# Side-chain swaps in a minibinder against a Bdellovibrio HEAT repeat protein

The target is a HEAT repeat domain-containing protein from an unclassified Bdellovibrio.

Target sequence: MSQFGKFHLLSAVALIAGIYWFNHSHNAAVITDDSVAADTVVKSQNSAMKSQPSPMAQIPSATIASNPSTQPAAMPRTQFSPRLERQVNYVAMMLSRPDVALPPEASKADHLTSEEIQQLGSAVIDTNQNHSVRRASIYLLSKAGAKAIPALGTIVMTNFKASAQETETPLRVTALESLDRLTDNSKEVLPILEKTIDVQQNKTLTFLASISAGGIRHGKPGKLTRAINMMIQEKLASKDNGQ

Starting minibinder: MLSREEKRERQRAVKRKLYSFEEKENKIFIAETEKVLSENPGLSGEKRASLQRALAKWKDLLAEAQEKKAAL

Co-folded model of the target and the binder:
Amino acid sequence: MSQFGKFHLLSAVALIAGIYWFNHSHNAAVITDDSVAADTVVKSQNSAMKSQPSPMAQIPSATIASNPSTQPAAMPRTQFSPRLERQVNYVAMMLSRPDVALPPEASKADHLTSEEIQQLGSAVIDTNQNHSVRRASIYLLSKAGAKAIPALGTIVMTNFKASAQETETPLRVTALESLDRLTDNSKEVLPILEKTIDVQQNKTLTFLASISAGGIRHGKPGKLTRAINMMIQEKLASKDNGQ
Amino acid sequence: MLSREEKRERQRAVKRKLYSFEEKENKIFIAETEKVLSENPGLSGEKRASLQRALAKWKDLLAEAQEKKAAL
Repeated sequence: MSQFGKFHLLSAVALIAGIYWFNHSHNAAVITDDSVAADTVVKSQNSAMKSQPSPMAQIPSATIASNPSTQPAAMPRTQFSPRLERQVNYVAMMLSRPDVALPPEASKADHLTSEEIQQLGSAVIDTNQNHSVRRASIYLLSKAGAKAIPALGTIVMTNFKASAQETETPLRVTALESLDRLTDNSKEVLPILEKTIDVQQNKTLTFLASISAGGIRHGKPGKLTRAINMMIQEKLASKDNGQ
Repeated sequence: MLSREEKRERQRAVKRKLYSFEEKENKIFIAETEKVLSENPGLSGEKRASLQRALAKWKDLLAEAQEKKAAL
């Protein structure tokens, strides 16, 4: 684990998700085996920034309109309050620079209003939103403490297309781990995890949510965080031998 | 430096540990959920159905973990 600043947390979680996904091979992992694993994740992030039509039901009728010179209404991107937009853009820039320490004040989230928390949550699940902004949004939510619980819950419950697993799964894993780390709020978190197990179609997310919920039921909250750390340690150990 | 063969073997060992962890955890989830269902006849129909859906998912995940482990 790097000694450089704590702003690498989102990158570490993305690595955790990639390692876990790689080792739990399912539909997306079979596709990933056709390309070298780490580079494929980076390319997928670039592809996620392309302007592709969203499958969101809000605009199905726009695709039916036969008026090519009248553009369908652009799918709404999540909007931020002006101060939140500046903070999100700054965090997004800083997360793209792995060697730059993020000042703790810049990632401070304890002043966010309930409306701003909702805006961050909406941005994380918004497939039309810039991916670096989505990553910054989940990073800030992970710092917002218990007031982020409803937004984090919406994120982990939100399904996505199987073809988007490389882009979407790491965002949800970050949200799950953030919920798991709120050990003082396990009473509020448990129903969210149980609902996620019920409605989430992604098998990896269902399993991870079950680990977290099981830890809470056994009086040992934070089990998912500990399991993820174990997986990282196992993966690092398998790479470091003989080098 | 480890050979390419030795690196593959270590990757298989990591996968075996992970699939064994999945297998163990899903068995626990199944056993606990079956116990809750049997010991709580007063559960609402909606709560009972939710637990039954979770149980089905964990049984599917268990079978998948066992299959992946056997294929190593």

All structures and binding effects described here are computed predictions, not measurements.

## Phe21Tyr, Asn26Gln and Phe29Trp

Under these three swaps, the predicted interface becomes far weaker. In the parent, initially the starting design, all three residues lie on helix 1 against target Phe207, and both phenylalanines also meet target Ile211. The variant has no reliable bound structure, and no single swap can be blamed.

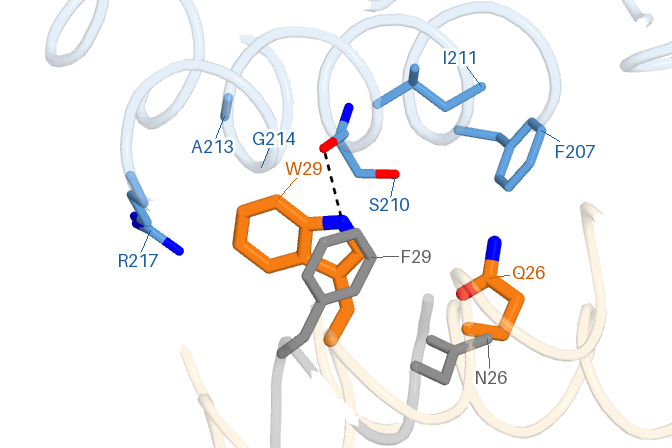
Phe29Trp and Asn26Gln near target Phe207, Ser210 and Ile211, with old side chains gray, new ones orange and target residues blue. Each close-up shows one of several predicted models, with close polar atoms joined by dashes; the text counts only contacts that most of the models share.

## Lys17Tyr

With Lys17Tyr, predicted binding weakens sharply. The lysine, on helix 1, rests against target Glu234 and forms a salt bridge with it. Tyrosine cannot supply the positive charge, which may partly explain why the variant finds no convincing fit.

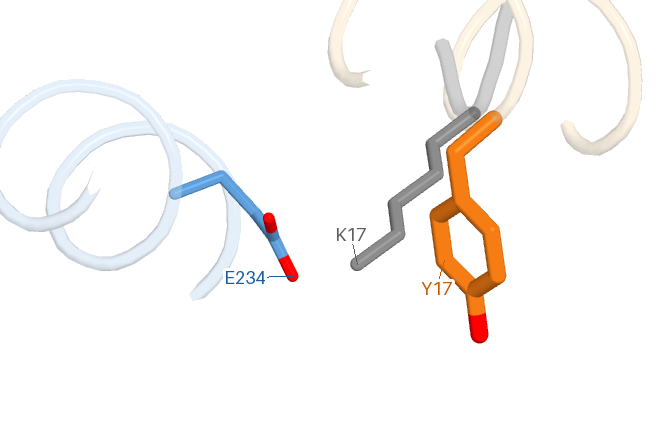
Lys17Tyr overlaid on the parent's pose beside target Glu234.

## Lys17Arg, Arg53Gln and Leu61Phe

Put simply, this trio is expected to make the binder stick far less tightly. Position 17 stays positive, but on helix 2, glutamine removes the charge that pairs with target Asp198, and phenylalanine adds bulk beside target Lys203. The new contacts are uncertain, and the three effects cannot be separated.

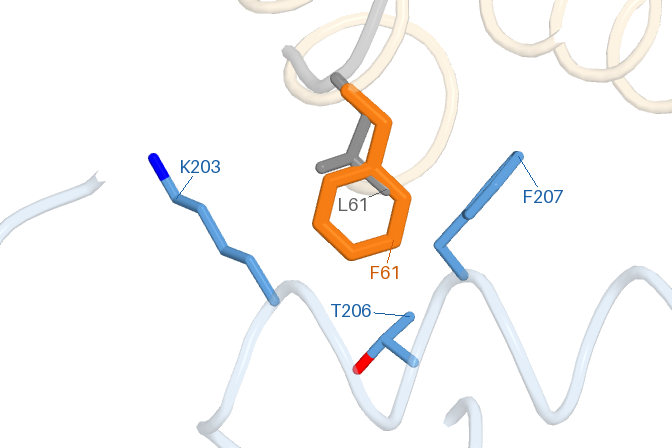
Leu61Phe overlaid on the parent's pose near target Lys203, Thr206 and Phe207.

## Phe29Trp

Under Phe29Trp alone, the modelled interface becomes much weaker, with no dependable placement. The parent's phenyl ring sits against target Phe207, Ser210 and Ile211, where the larger indole probably lacks room. This swap could by itself account for the first variant's decline.

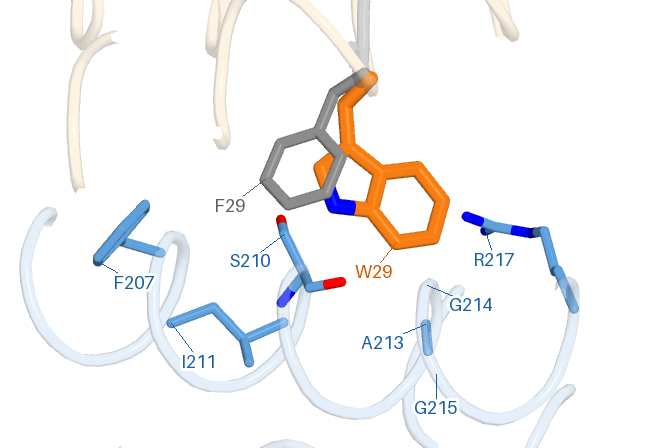
Phe29Trp overlaid on the parent's pose near target Phe207, Ser210 and Ile211.

## Phe21Met

With Phe21Met, computed binding falls steeply, and the binder's position becomes uncertain. Methionine is hydrophobic but flexible, so the loss suggests that target Phe207 and Ile211 are better served here by a flat, rigid ring.

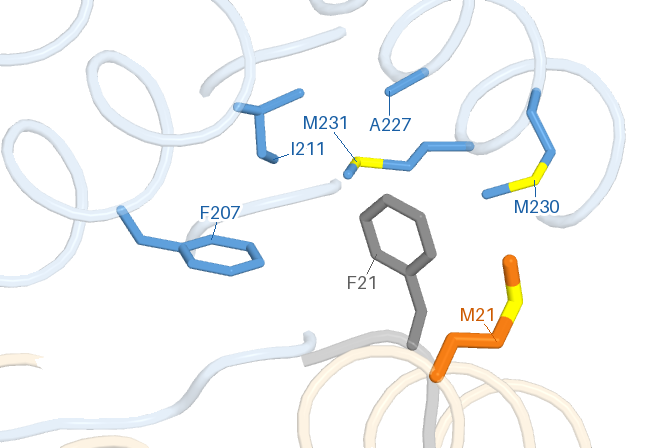
Phe21Met overlaid on the parent's pose near target Phe207, Ile211 and Met230.

## Glu32Met

Glu32Met is predicted to loosen the binder's hold greatly. The glutamate, on helix 1, lies against target His218 and hydrogen-bonds to it. Methionine is a poor hydrogen-bond partner, a plausible cause, although its own contacts cannot be assigned.

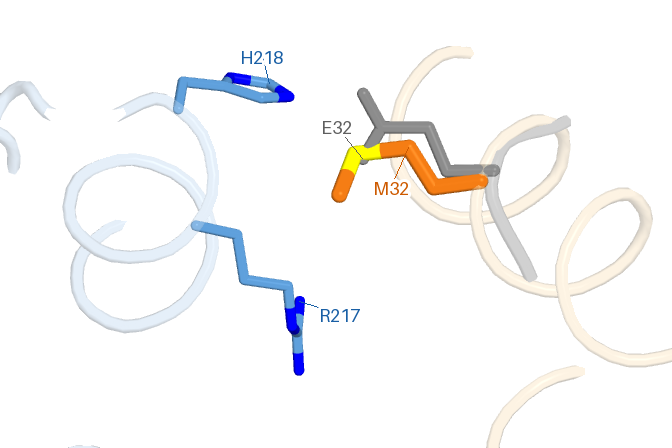
Glu32Met overlaid on the parent's pose beside target Arg217 and His218.

## Glu25Ala

Under Glu25Ala, the computed interface becomes far weaker and loses its defined geometry. This helix 1 glutamate leans on target Phe207 while its carboxylate pairs with target Lys223. Alanine, short and neutral, presumably does neither job.

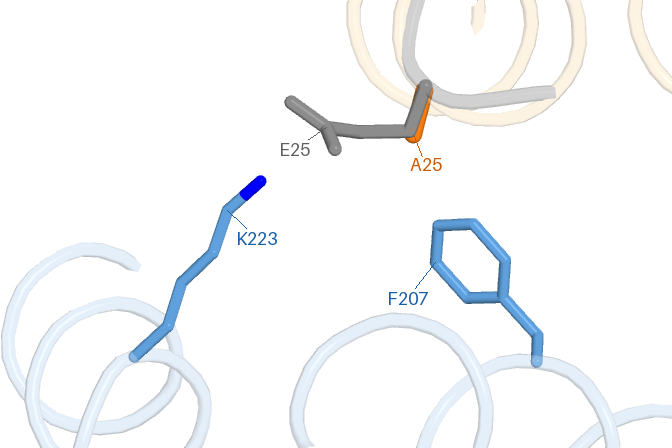
Glu25Ala overlaid on the parent's pose near target Phe207 and Lys223.

## Phe21Tyr

With Phe21Tyr alone, predicted binding improves. The ring keeps its contacts with target Phe207 and Ile211 and now also reaches Ala227, Met230 and Met231. The gain seems to come from broader packing, since no hydrogen bond appears for the hydroxyl. A useful swap was thus masked in the first variant, and this design becomes the parent.

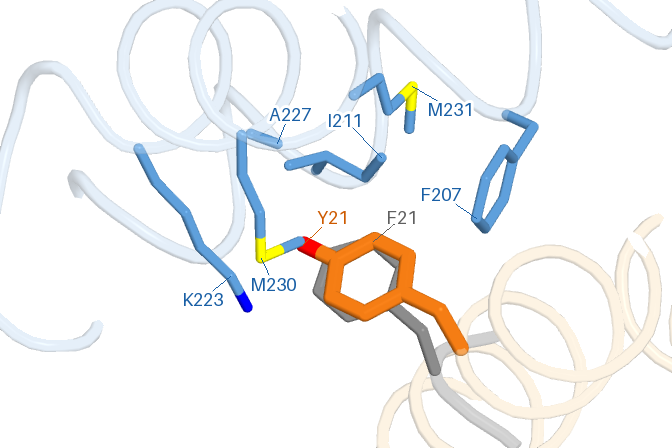
Phe21Tyr among target Phe207, Ile211, Ala227, Met230 and Met231.

## Glu22Met

Put simply, Glu22Met makes the modelled binder stick more tightly. This helix 1 position still meets target Phe207 and adds target Leu9, and such nonpolar neighbors likely suit methionine better than a carboxylate. The binder shifts, and its Leu2 loses touch with target Asn241. The new parent carries both Tyr21 and Met22.

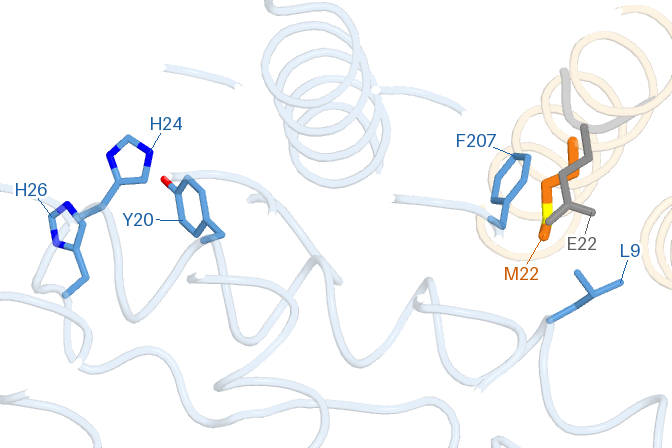
Glu22Met near target Leu9 and Phe207.

## Lys15Val, Leu18Phe and Arg53Met

Under these swaps, the predicted interface becomes far weaker despite new packing from helix 1. Val15 reaches target Phe22, whereas lysine had no steady partner, and Phe18 trades target Val13 for Ile19 and Phe207 while keeping Met231. Met53, however, gives up the salt bridge to target Asp198.

As the binder moves, its Phe29 leaves target Phe207, and its Lys57 and Trp58 lose hydrogen bonds to the target's Gln200 backbone and Ser210, respectively. These losses may outweigh the gains, though no swap is isolated.

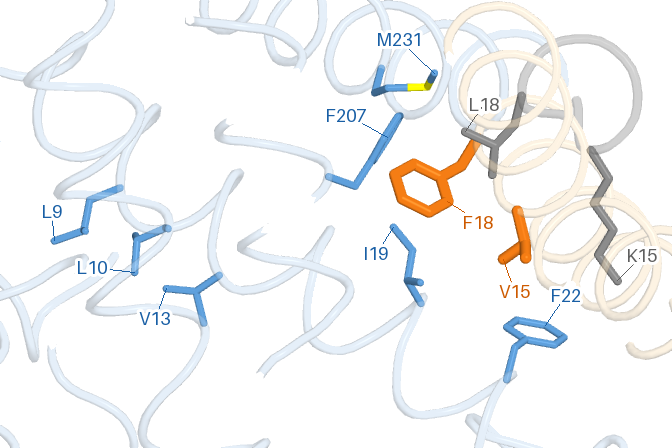
Leu18Phe and Lys15Val near target Val13, Ile19, Phe22, Phe207 and Met231.

## Lys17Gln

With Lys17Gln, computed binding weakens. The binder shifts, and glutamine only grazes target Glu234, with no salt bridge. Since tyrosine also fares poorly here, the charge itself probably matters.

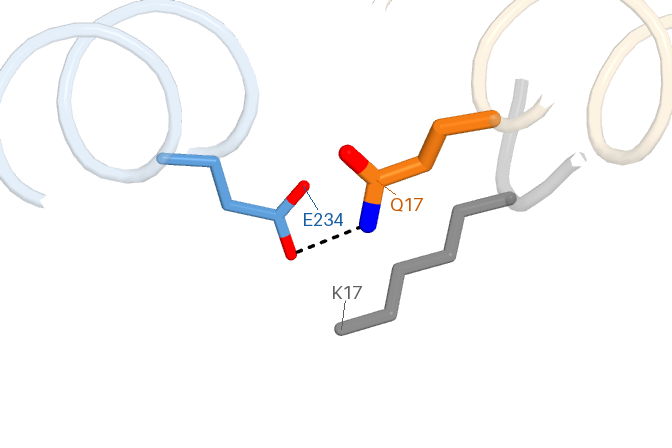
Lys17Gln beside target Glu234.

## Lys17Val, Glu25Trp and Leu61Ile

Together, these swaps are expected to make the binder stick much less tightly. They remove the charges that pair with target Glu234 and Lys223 and alter the branching beside target Lys203 and Phe207. The lost salt bridges are likely culprits, but there is no trustworthy complex to confirm it.

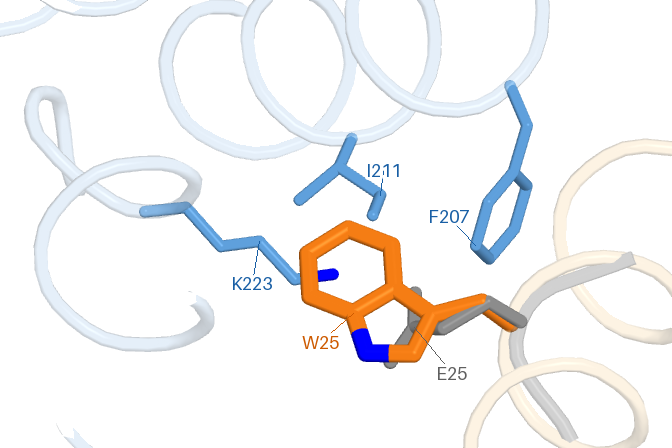
Glu25Trp overlaid on the parent's pose near target Phe207, Ile211 and Lys223.

## Lys7Ser

Under Lys7Ser, the modelled interface becomes neither appreciably stronger nor weaker. Although the binder shifts, neither side chain at this helix 1 position makes lasting contact with the target. The parent keeps its lysine.

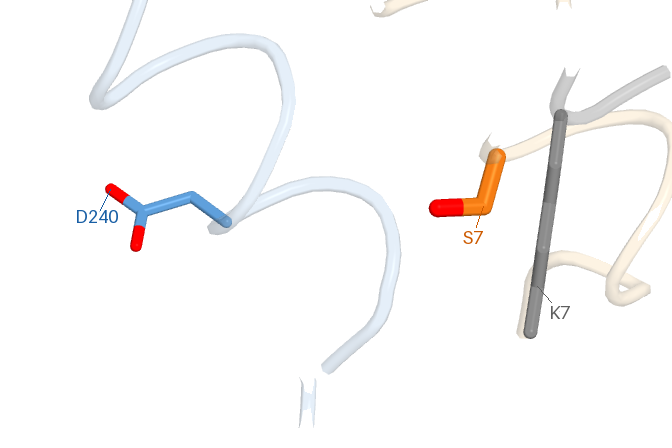
Lys7Ser shown with target Asp240.

## Leu2Phe, Leu18Tyr and Glu25Asp

With this combination, predicted binding drops sharply, and no clear binding mode emerges. In the parent, Leu2 sits in a loop without a steady partner, while Leu18 touches target Val13 and Met231. Tyrosine may crowd that patch, or aspartate may be too short to serve both target Phe207 and Lys223, but the cause remains open.

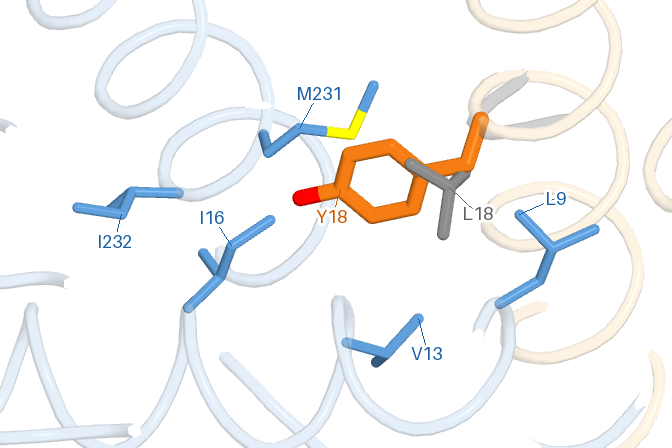
Leu18Tyr overlaid on the parent's pose near target Val13 and Met231.

## Tyr21Leu

Put simply, Tyr21Leu makes the modelled binder stick far less tightly. The parent's tyrosine lies against target Phe207, Ala227, Met230 and Met231, whereas leucine, in a shifted complex, merely brushes Phe207 and Ala227. As with methionine, hydrophobicity without a ring appears insufficient.

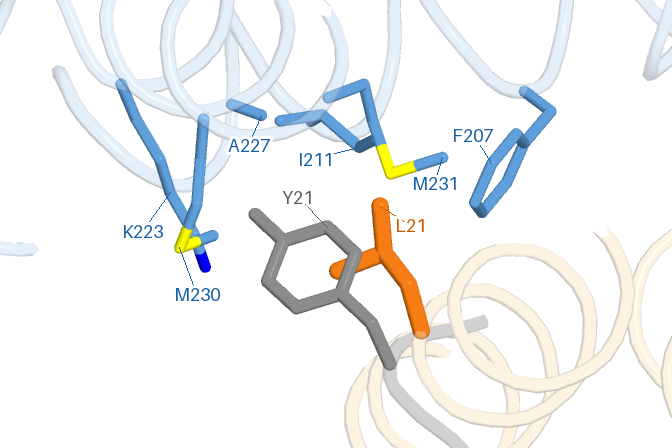
Tyr21Leu among target Phe207, Ala227, Met230 and Met231.

## Val14Phe, Glu32Asp and Leu61Met

Under these swaps, the predicted interface becomes stronger, and the binder repositions. On helix 1, Val14 only skims target Glu234 and Ser238, whereas Phe14 settles against Glu234 and Lys235, perhaps along their hydrocarbon stems. Asp32 gives up packing against target His218 but keeps the hydrogen bond. Met61 exchanges target Lys203 for Thr206 and retains Phe207. The credit cannot be divided, and all three pass into the parent.

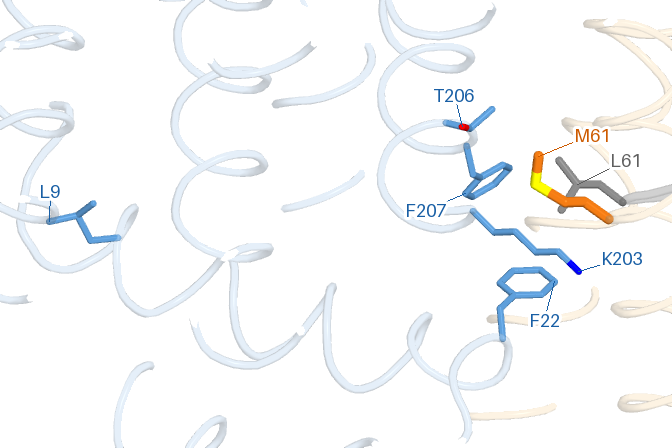
Leu61Met near target Lys203, Thr206 and Phe207.

## Lys57Glu

With Lys57Glu, computed binding weakens greatly. The helix 2 lysine hydrogen-bonds to the backbone of target Ile197, Asp198 and Gln200. Glutamate cannot donate to backbone carbonyls, the likely root of the loss, and instead rests on target Lys203.

In the displaced binder, Met22 and Glu64 gain contact with target Leu9. However, Tyr21 leaves target Phe207, Trp58 loses its hydrogen bond to target Ser210, and Asp60 loses its salt bridge to target Lys203. The swap is not kept.

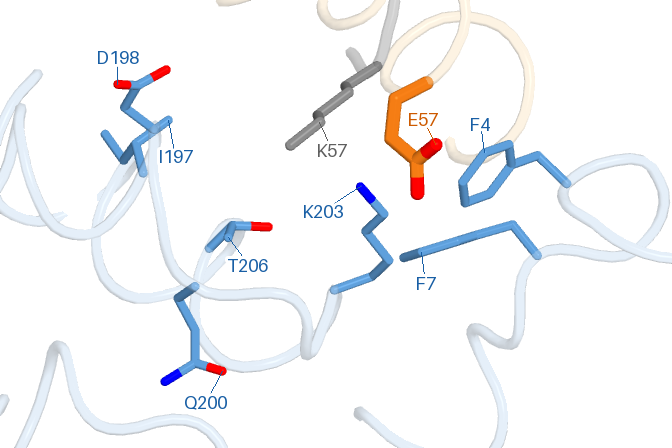
Lys57Glu near target Ile197, Asp198, Gln200 and Lys203.

## The resulting design

The best design carries Val14Phe, Phe21Tyr, Glu22Met, Glu32Asp and Leu61Met. It is predicted to bind far better than the starting design, through a confidently modelled interface.

Final sequence: MLSREEKRERQRAFKRKLYSYMEKENKIFIADTEKVLSENPGLSGEKRASLQRALAKWKDMLAEAQEKKAAL

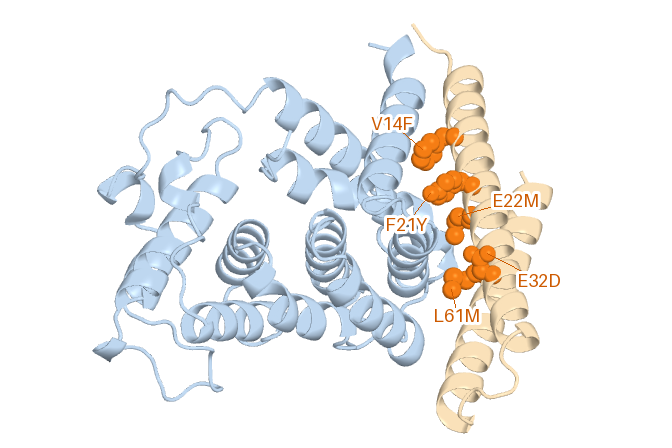
The whole final complex, with the target pale blue, the binder pale orange and side chains that differ from the start as orange spheres.

## What this target wants from a binder

The predictions favor a hydrophobic center around target Phe207: an aromatic ring at binder position 21, preferably tyrosine, with methionine at 22 and phenylalanine at 29. The binder's Phe14 and Met61 are supported only as part of a group with Asp32.

Around that center, they favor specific polar partners: Lys17 for target Glu234, Glu25 for target Lys223, a carboxylate at 32 for target His218, and Lys57 for the backbone around target Asp198. The binder's Arg53, Trp58, Asp60 and Glu64 also make polar contacts, though none is tested alone.

The predictions argue against replacing the ring at 21 with methionine or leucine, enlarging 29 to tryptophan, neutralizing 17, 25 or 32, and reversing the charge at 57. Added packing appears to pay when the surrounding salt bridges and hydrogen bonds survive.